The target is a thioredoxin-dependent peroxiredoxin from Actinomycetes, one of a family of enzymes that reduce peroxides. The site lies across an acidic helical stretch, a neighbouring strand and the loops around them, with hydrophobic side chains set among the charged ones.

Target sequence: MDGQRLEVGDKAPDFCLPDADGNEVCLKDLGRVLIYVYPAAMTPGCTTETCDFNAASEDFDTAGMKIVGLSPDSPEKLAKFRDKYDISFPLLSDPSKETLTAYGAFGEKKNYGKVVQGVIRSTFVVEADGTLSFARYNVRAKGHVNMVAGLLDVDLTEQPGA

Starting antibody Fv: VH: EVQLVESGGGLVQPGGSLRLSCAASGLTISNRSMRWVRQAPGKGLEWVSLITRKGRTHYADSVKGRFIISRHNSKNILYLQMNSLRAEDTAVYFCARQGFYDELDVWGQGTAVTVSA VL: DIQLTQSPSFLSASVGDRVTITCRASQGTIKYLAWYQQKPGRAPKLLIYAASRLKSGVPSRFSGSGSGTVFTLTISSLQPEDFATYYCQQLDNVPLTFGQGTKLEIK

Predicted complex (target, then binder):
Amino acid sequence: MDGQRLEVGDKAPDFCLPDADGNEVCLKDLGRVLIYVYPAAMTPGCTTETCDFNAASEDFDTAGMKIVGLSPDSPEKLAKFRDKYDISFPLLSDPSKETLTAYGAFGEKKNYGKVVQGVIRSTFVVEADGTLSFARYNVRAKGHVNMVAGLLDVDLTEQPGA
Amino acid sequence: EVQLVESGGGLVQPGGSLRLSCAASGLTISNRSMRWVRQAPGKGLEWVSLITRKGRTHYADSVKGRFIISRHNSKNILYLQMNSLRAEDTAVYFCARQGFYDELDVWGQGTAVTVSA
Amino acid sequence: DIQLTQSPSFLSASVGDRVTITCRASQGTIKYLAWYQQKPGRAPKLLIYAASRLKSGVPSRFSGSGSGTVFTLTISSLQPEDFATYYCQQLDNVPLTFGQGTKLEIK
């Protein structure tokens, strides 16, 4: 089941999804938010992307932007992922893929030249009024956070004592 | 399971100093924004101080210049150094973890501080 | 600074009653408001985050509502274990002020 891809200026699809602890997280409560979509928790690419966003999350927050992750993993698997890598922002669970499909982040993709159904690694920014201001599909995990920060004019800083 | 345990409270004379500790298990303090909140006897809750993941600090006006929030990363302990203590600093002191919506989602049991001549 | 005033400061009610507690901000438009329950001799416990979201594990008889400057905590059918002091907290501006508290007593 393919969702139509979103464009900048679209009204972002609404959602309320559980985080790793089962707490409800709704789009309307997030203000300006970066949503990154990844295929599967605990895989190398998704771990790299999630850890990179985690290291940058205070810088994004200082720039007025919260971060959430979105995947089809169960809340239980996301709790293990969060705990293993000490992730400080919500990892949202969409096992039905309804929200993923509405964002155009689930559907046909190429994997080693073959067409498969799957989660499309994507990054979105939704403004406080619900309007999409940034959308990138088929992103690479490595180096992605630095590229996105540059495009969004977010100043990344190192943690003291790192 | 996530736990916060405060210690270091006690009786101290005005003008004295005391250092509170908050030991964490099930979370890494340096990867969390942390708070101190106090409650005077028979009174409500009062925010005292915070430290962010990047080490930025903020203080209530009533304690600014006298209290210092800090942490020891390898010991996983949050501290509150309280100097020039006054009678109005008498309270139970709680440490707490900031959740995603800035709410205090994990609290310690508190440690009592009495400032008395 | 944003002051939060809770109404009422004291409330006495019977088991089964619907109870409403109001939190009013002195200024601003509050987006992030939390509600806590505190029993005597214990630490506060989070009930509601983001004004209206129920913390996982909190009974569904608790609910939060409101926006801007006026917020409400409702207990739809009061239980004996609900007698406690309830606090609101605004989380938009430092200092992160609390309401003065509402003590709920069971008749």

All structures here are predictions, and every change in binding is a computational model's judgement of those structures, not a measurement. Numbering runs sequentially along each chain and follows no antibody scheme. Antibody residues carry a VH or VL label, and unlabelled residues belong to the target.

In the starting model, VH CDR-H1 meets Asp86, while CDR-H2 gathers around Glu58 and Asp59. VH Phe100 in CDR-H3 rests against Leu30, Lys66, Ile67, Val68, Phe89 and Pro90, and VL CDR-L2 faces Glu24 and Asp29. Each candidate is built on and compared with the template, meaning the best design so far.

## Candidate 1: VL Y32R

With VL Y32R in CDR-L1, predicted affinity is higher. VL Tyr32 packs against Lys66, whereas the arginine gives up that packing and puts a positive charge near the lysine, which would normally be unfavourable. Elsewhere, VH Arg56 gains a hydrogen bond to Thr157. That bond may help, but the contacts at the mutated position do not explain the gain. This candidate becomes the template.

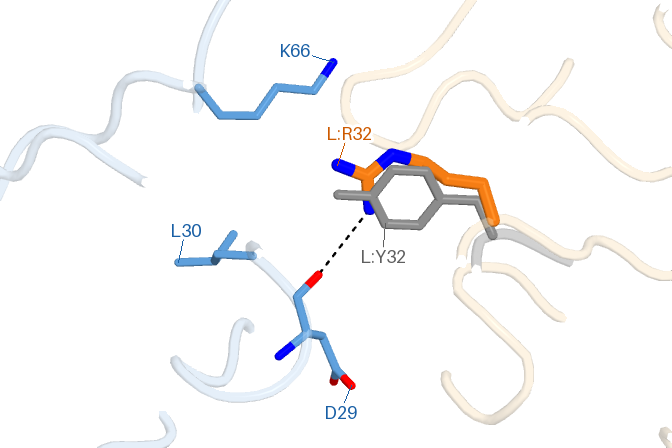
VL Y32R near Asp29, Leu30 and Lys66, with the old side chain in gray, the new one in orange and target residues in blue. These views use one predicted model apiece and draw its polar contacts as dashes; the text follows the consensus of the predictions, so the two can differ.

## Candidate 2: VL I30S

The CDR-L1 mutation VL I30S ranks far better. Neither the isoleucine nor the serine holds a lasting contact with the target, so the interface offers no direct explanation. A small polar residue might suit the loop's shape or solvent exposure better than a branched hydrophobic one, though that is conjecture. The serine is carried forward.

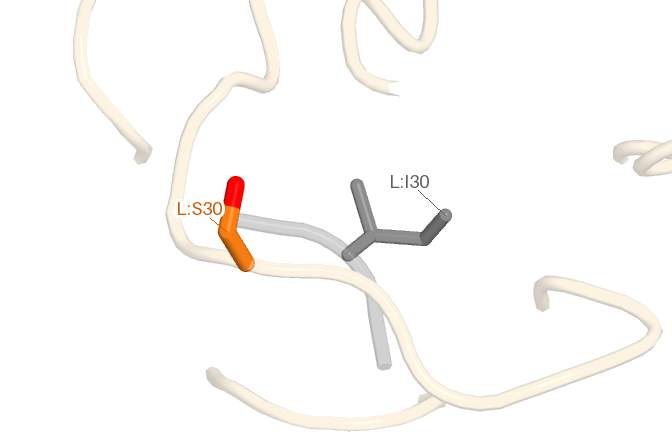
VL I30S, with the old binder laid onto the new pose and no target residue near enough to draw.

## Candidate 3: VH G55R

VH G55R, in CDR-H2, gives a higher predicted affinity. The glycine has no consistent contact, but the long arginine reaches the target's C-terminus and hydrogen-bonds to the backbone of Ala162. VH Arg53 meanwhile loses a backbone hydrogen bond to Gln159. The added reach, together with a positive charge near an acidic part of the target, plausibly outweighs that loss. The mutation joins the template.

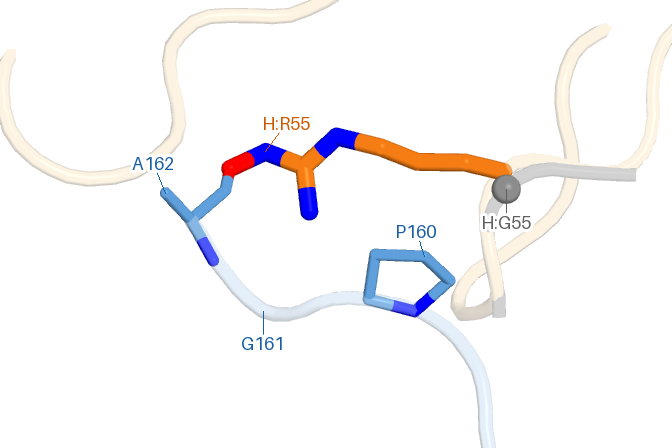
VH G55R beside Pro160, Gly161 and Ala162.

## Candidate 4: VH N31K

Introducing VH N31K into CDR-H1 makes the design rank worse. VH Asn31 hydrogen-bonds to both the side chain and the backbone of Asp86, and packs against Asp86 and Ser88. The lysine still touches Asp86 and forms a salt bridge with it, but loses the other contacts. In this pose, a flexible charge pair seems a poor trade for a short amide that fits in two ways, even with a new hydrogen bond from VH Arg56 to Thr62. The template stays as it is.

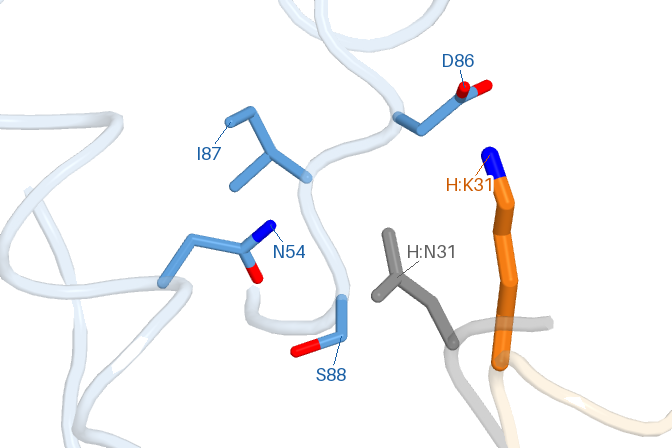
VH N31K with Asn54, Asp86, Ile87 and Ser88.

## Candidate 5: VL R53Y

Predicted affinity is much lower with VL R53Y in CDR-L2. VL Arg53 forms salt bridges with Glu24 and Asp29, despite lying near the positive Lys28. Tyrosine packs against both acids and hydrogen-bonds to Asp29 and the Cys26 backbone, but it cannot balance their charge. VH Tyr101 also loses its packing on Asp29. The missing salt bridges are the likely cost, and the arginine is retained.

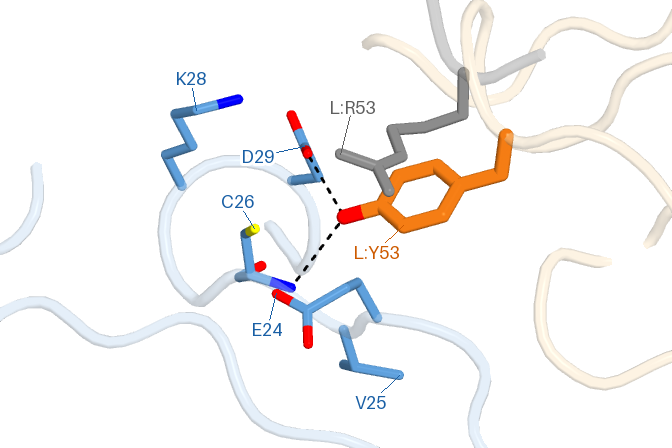
VL R53Y among Glu24, Val25, Cys26, Lys28 and Asp29.

## Candidate 6: VH Y101L

In CDR-H3, VH Y101L ranks worse than the template. The tyrosine lies against Asp29 and Leu30, while the leucine leaves both and leans on Lys66. The adjacent VH Phe100 loses its own contact with Leu30, so that hydrophobic side chain is deprived of two partners at once. This suggests the broad ring both covers the surface and helps position its neighbour. The leucine is dropped.

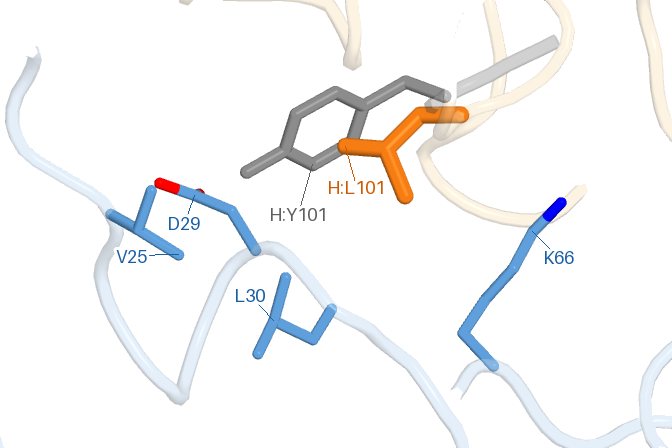
VH Y101L with Val25, Asp29, Leu30 and Lys66.

## Candidate 7: VH T52D

VH T52D in CDR-H2 yields a far lower predicted affinity. The threonine packs against Glu58 and hydrogen-bonds to it. Aspartate keeps the packing but replaces a hydrogen-bond donor with a negative charge beside the glutamate. The backbone hydrogen bonds from VH Arg53 and VH Lys54 to Glu58 vanish too, so repulsion probably disturbs the whole loop's hold on this residue. The template keeps its threonine.

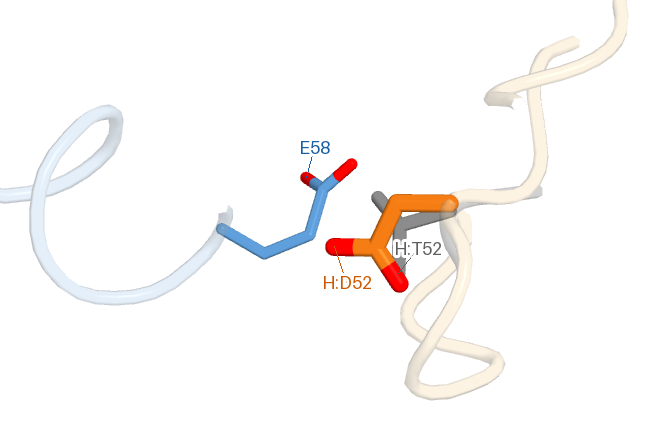
VH T52D next to Glu58.

## Candidate 8: VH R55E

Reversing a CDR-H2 charge with VH R55E makes the design rank worse. The arginine's hydrogen bond to the Ala162 backbone is replaced by packing against Pro160. Glutamate cannot donate that bond, and its charge is probably unwelcome near the acidic C-terminal tail. Arginine therefore stays, having outranked both glycine and glutamate here.

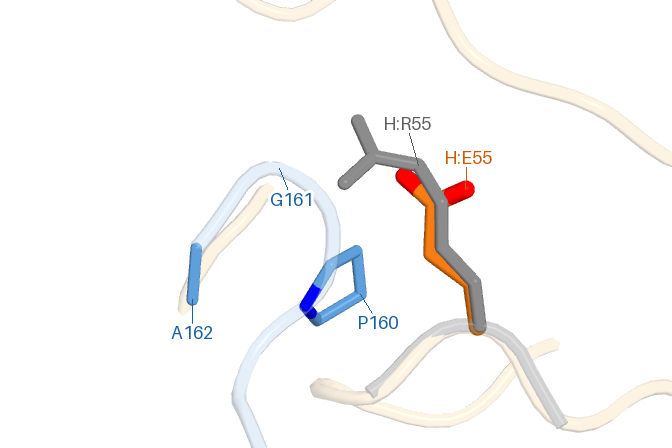
VH R55E alongside Pro160, Gly161 and Ala162.

## Candidate 9: VH Y101H

For VH Y101H, predicted affinity is far lower. Where tyrosine packs on Asp29 and Leu30, the smaller, more polar histidine only grazes them and Val25. VL Tyr49 picks up contacts with Asn23 and Glu24, and VL Ala50 with Asp29, but VH Lys54 loses a hydrogen bond to the Ala55 backbone. An aromatic ring alone is apparently insufficient without tyrosine's reach. The template is unchanged.

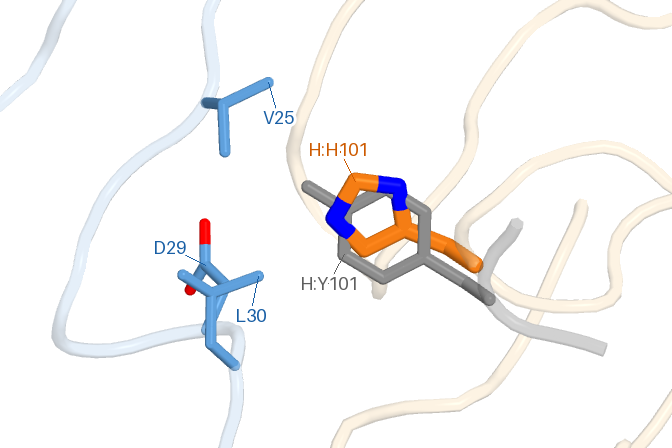
VH Y101H facing Val25, Asp29 and Leu30.

## Candidate 10: VL R53E

The charge reversal VL R53E ranks much worse. Glutamate turns the nearby Lys28 into a salt-bridge partner, but forfeits the bridges to Glu24 and Asp29 and presses its negative charge against Asp29. VH Arg56 also gains a hydrogen bond to Thr62. With two acids and one lysine, this patch appears to favour a positive partner overall, and the glutamate is not adopted.

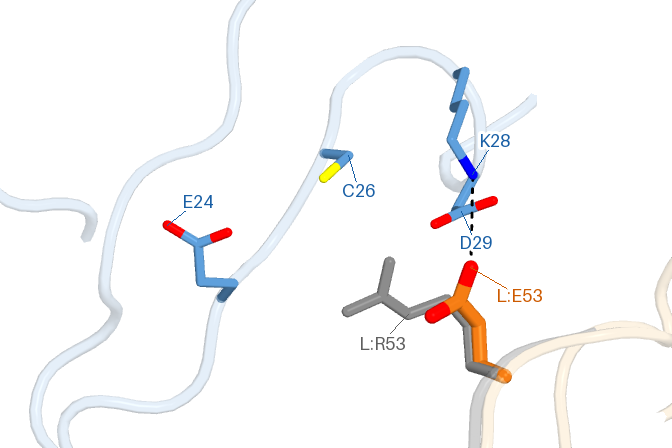
VL R53E with Glu24, Cys26, Lys28 and Asp29.

## Candidate 11: VL R53W

VL R53W leaves predicted affinity far lower than the template's. Both salt bridges disappear, and the tryptophan packs only against Val25. The disturbance extends to VH Phe100, which loses Leu30 and Lys66 and touches Arg82 and Ser88 instead. Tyrosine, glutamate and tryptophan all remove the positive charge at this position, making that the simplest shared explanation for their results. VL Arg53 remains.

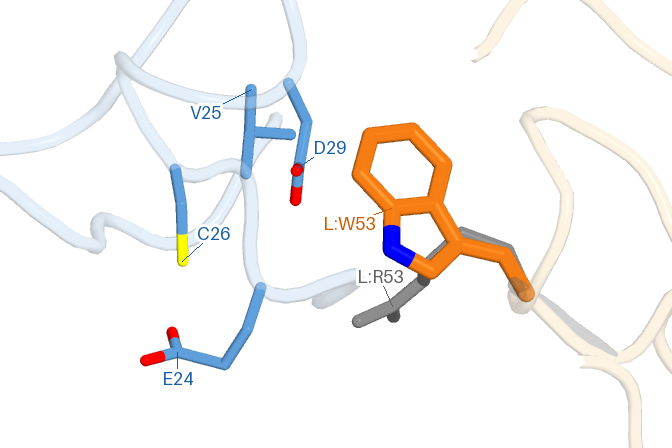
VL R53W near Glu24, Val25, Cys26 and Asp29, with the old binder laid onto the new pose.

## Candidate 12: VH Y101M

With VH Y101M, the design ranks far worse. Methionine keeps the contact with Leu30 and adds Lys66, but no longer covers Asp29. As with leucine, VH Phe100 comes away from Leu30. None of the three replacements packs on Asp29 and Leu30 together, which suggests that tyrosine's span matters more than hydrophobicity alone. The tyrosine is kept.

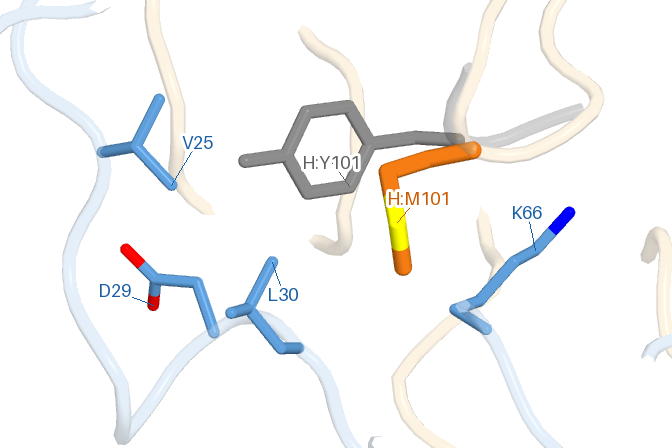
VH Y101M with Val25, Asp29, Leu30 and Lys66.

## Candidate 13: VH N31K and S33Y, VL K31R and L91G

This candidate combines VH N31K and VH S33Y in CDR-H1, VL K31R in CDR-L1 and VL L91G in CDR-L3, and its predicted affinity is higher. The pose shifts. VH Tyr33 packs on Glu58 and hydrogen-bonds to Asp61, where the serine had no stable contact. VL Lys31 only brushed Lys28, but VL Arg31 packs against Asp61, forms a salt bridge with it and hydrogen-bonds to its backbone, although it sits near the positive Lys66.

VH Lys31 gives up the asparagine's hydrogen bonds and hardly reaches Asp86, and VL position 91 makes no regular contact before or after. VL Ser30 gains a hydrogen bond to the Gly64 backbone, while VH Lys54 loses its salt bridge to Asp59.

Engaging Asp61 from both chains is a plausible source of the gain, but no single mutation can be credited. VH N31K ranked worse alone, so it may be either a tolerated cost or better suited to this pose. All four mutations enter the template.

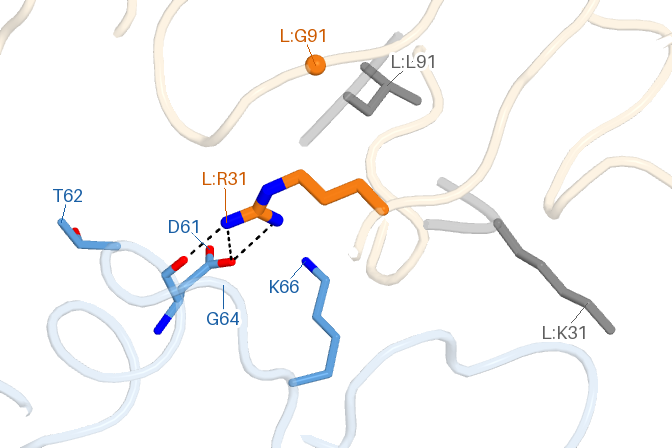
VL K31R and VL L91G with Asp61, Thr62, Gly64 and Lys66, the old binder laid onto the new pose.

## Candidate 14: VH F100S

VH F100S in CDR-H3 ranks much worse. The phenylalanine packs against Leu30, Lys66, Val68 and Pro90, and its backbone hydrogen-bonds to Lys66. Serine keeps only Pro90 and adds a hydrogen bond to the Ser88 backbone. The pose moves, and VH Tyr101 loses Asp29. Some polar contacts return in CDR-H2, but they seem unable to compensate for leaving the hydrophobic patch unfilled. The phenylalanine stays.

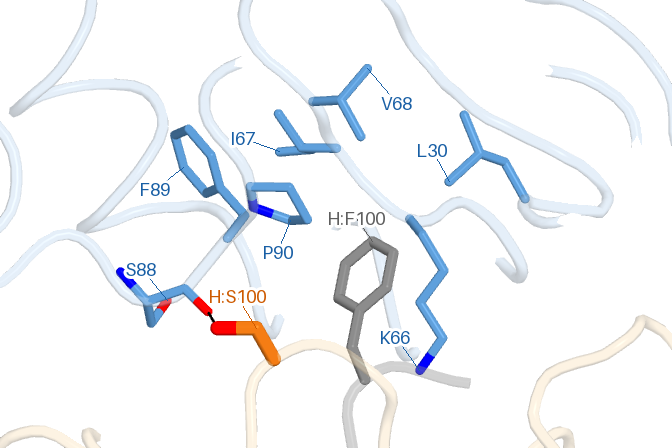
VH F100S among Leu30, Lys66, Ile67, Val68, Ser88, Phe89 and Pro90.

## Candidate 15: VH T52N, VL S30T, R31Y and A50R

Together, VH T52N, VL S30T, VL R31Y and VL A50R give a far lower predicted affinity. The pose shifts again. VH Asn52 preserves the threonine's contacts with Glu58, and VL Arg50 in CDR-L2 adds a salt bridge to Asp29 and a hydrogen bond to the Glu24 backbone.

CDR-L1, however, loses much of its hold. VL Thr30 lacks the serine's hydrogen bonds to the Arg32 and Gly64 backbones, and VL Tyr31 abandons Asp61 and only skims Asp29. VH Arg56 also loses its salt bridge to Glu58. These losses probably dominate, though the four mutations cannot be separated, and none is carried forward.

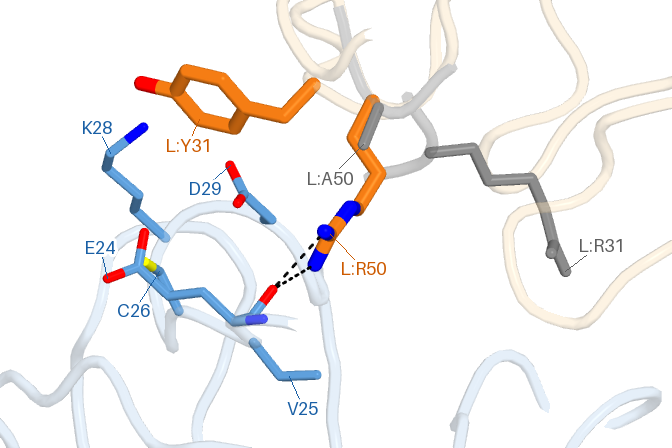
VL R31Y and VL A50R with Glu24, Val25, Cys26, Lys28 and Asp29, the old binder laid onto the new pose.

## The final design

Candidate 13 is the best overall. It carries VH N31K, S33Y and G55R, along with VL I30S, K31R, Y32R and L91G. It ranks far better than the start, and its interface is predicted with confidence.

Final sequence: VH: EVQLVESGGGLVQPGGSLRLSCAASGLTISKRYMRWVRQAPGKGLEWVSLITRKRRTHYADSVKGRFIISRHNSKNILYLQMNSLRAEDTAVYFCARQGFYDELDVWGQGTAVTVSA VL: DIQLTQSPSFLSASVGDRVTITCRASQGTSRRLAWYQQKPGRAPKLLIYAASRLKSGVPSRFSGSGSGTVFTLTISSLQPEDFATYYCQQGDNVPLTFGQGTKLEIK

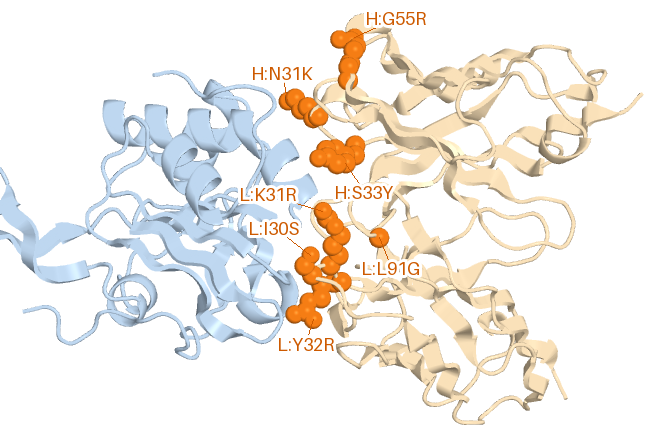
The whole final complex, with the target in pale blue, the binder in pale orange and side chains that differ from the start as orange spheres.

## What the target wants

The predictions favour an aromatic core surrounded by positive charges and hydrogen-bond donors. VH position 100 needs a large hydrophobic side chain such as phenylalanine against Leu30, Lys66, Val68 and Pro90. Beside it, tyrosine is preferred at VH 101, spanning Asp29 and Leu30. VL 53 calls for arginine to bridge Glu24 and Asp29.

On the acidic helix, the models favour a neutral donor at VH 52 for Glu58, supported by VH Arg53, Lys54 and Arg56. VH Tyr33 and VL Arg31 engage Asp61, though their benefit is seen only in combination with other mutations. Serine at VL 30 and arginine at VL 32 and VH 55 each improve the ranking alone, although the first two lack a clear explanation when introduced.

The predictions argue against acidic side chains at VH 52, VH 55 and VL 53, against trading VL Arg53 for a bulky neutral ring, and against shrinking either CDR-H3 aromatic. They also give little reason to add a salt bridge at the expense of well-placed existing contacts.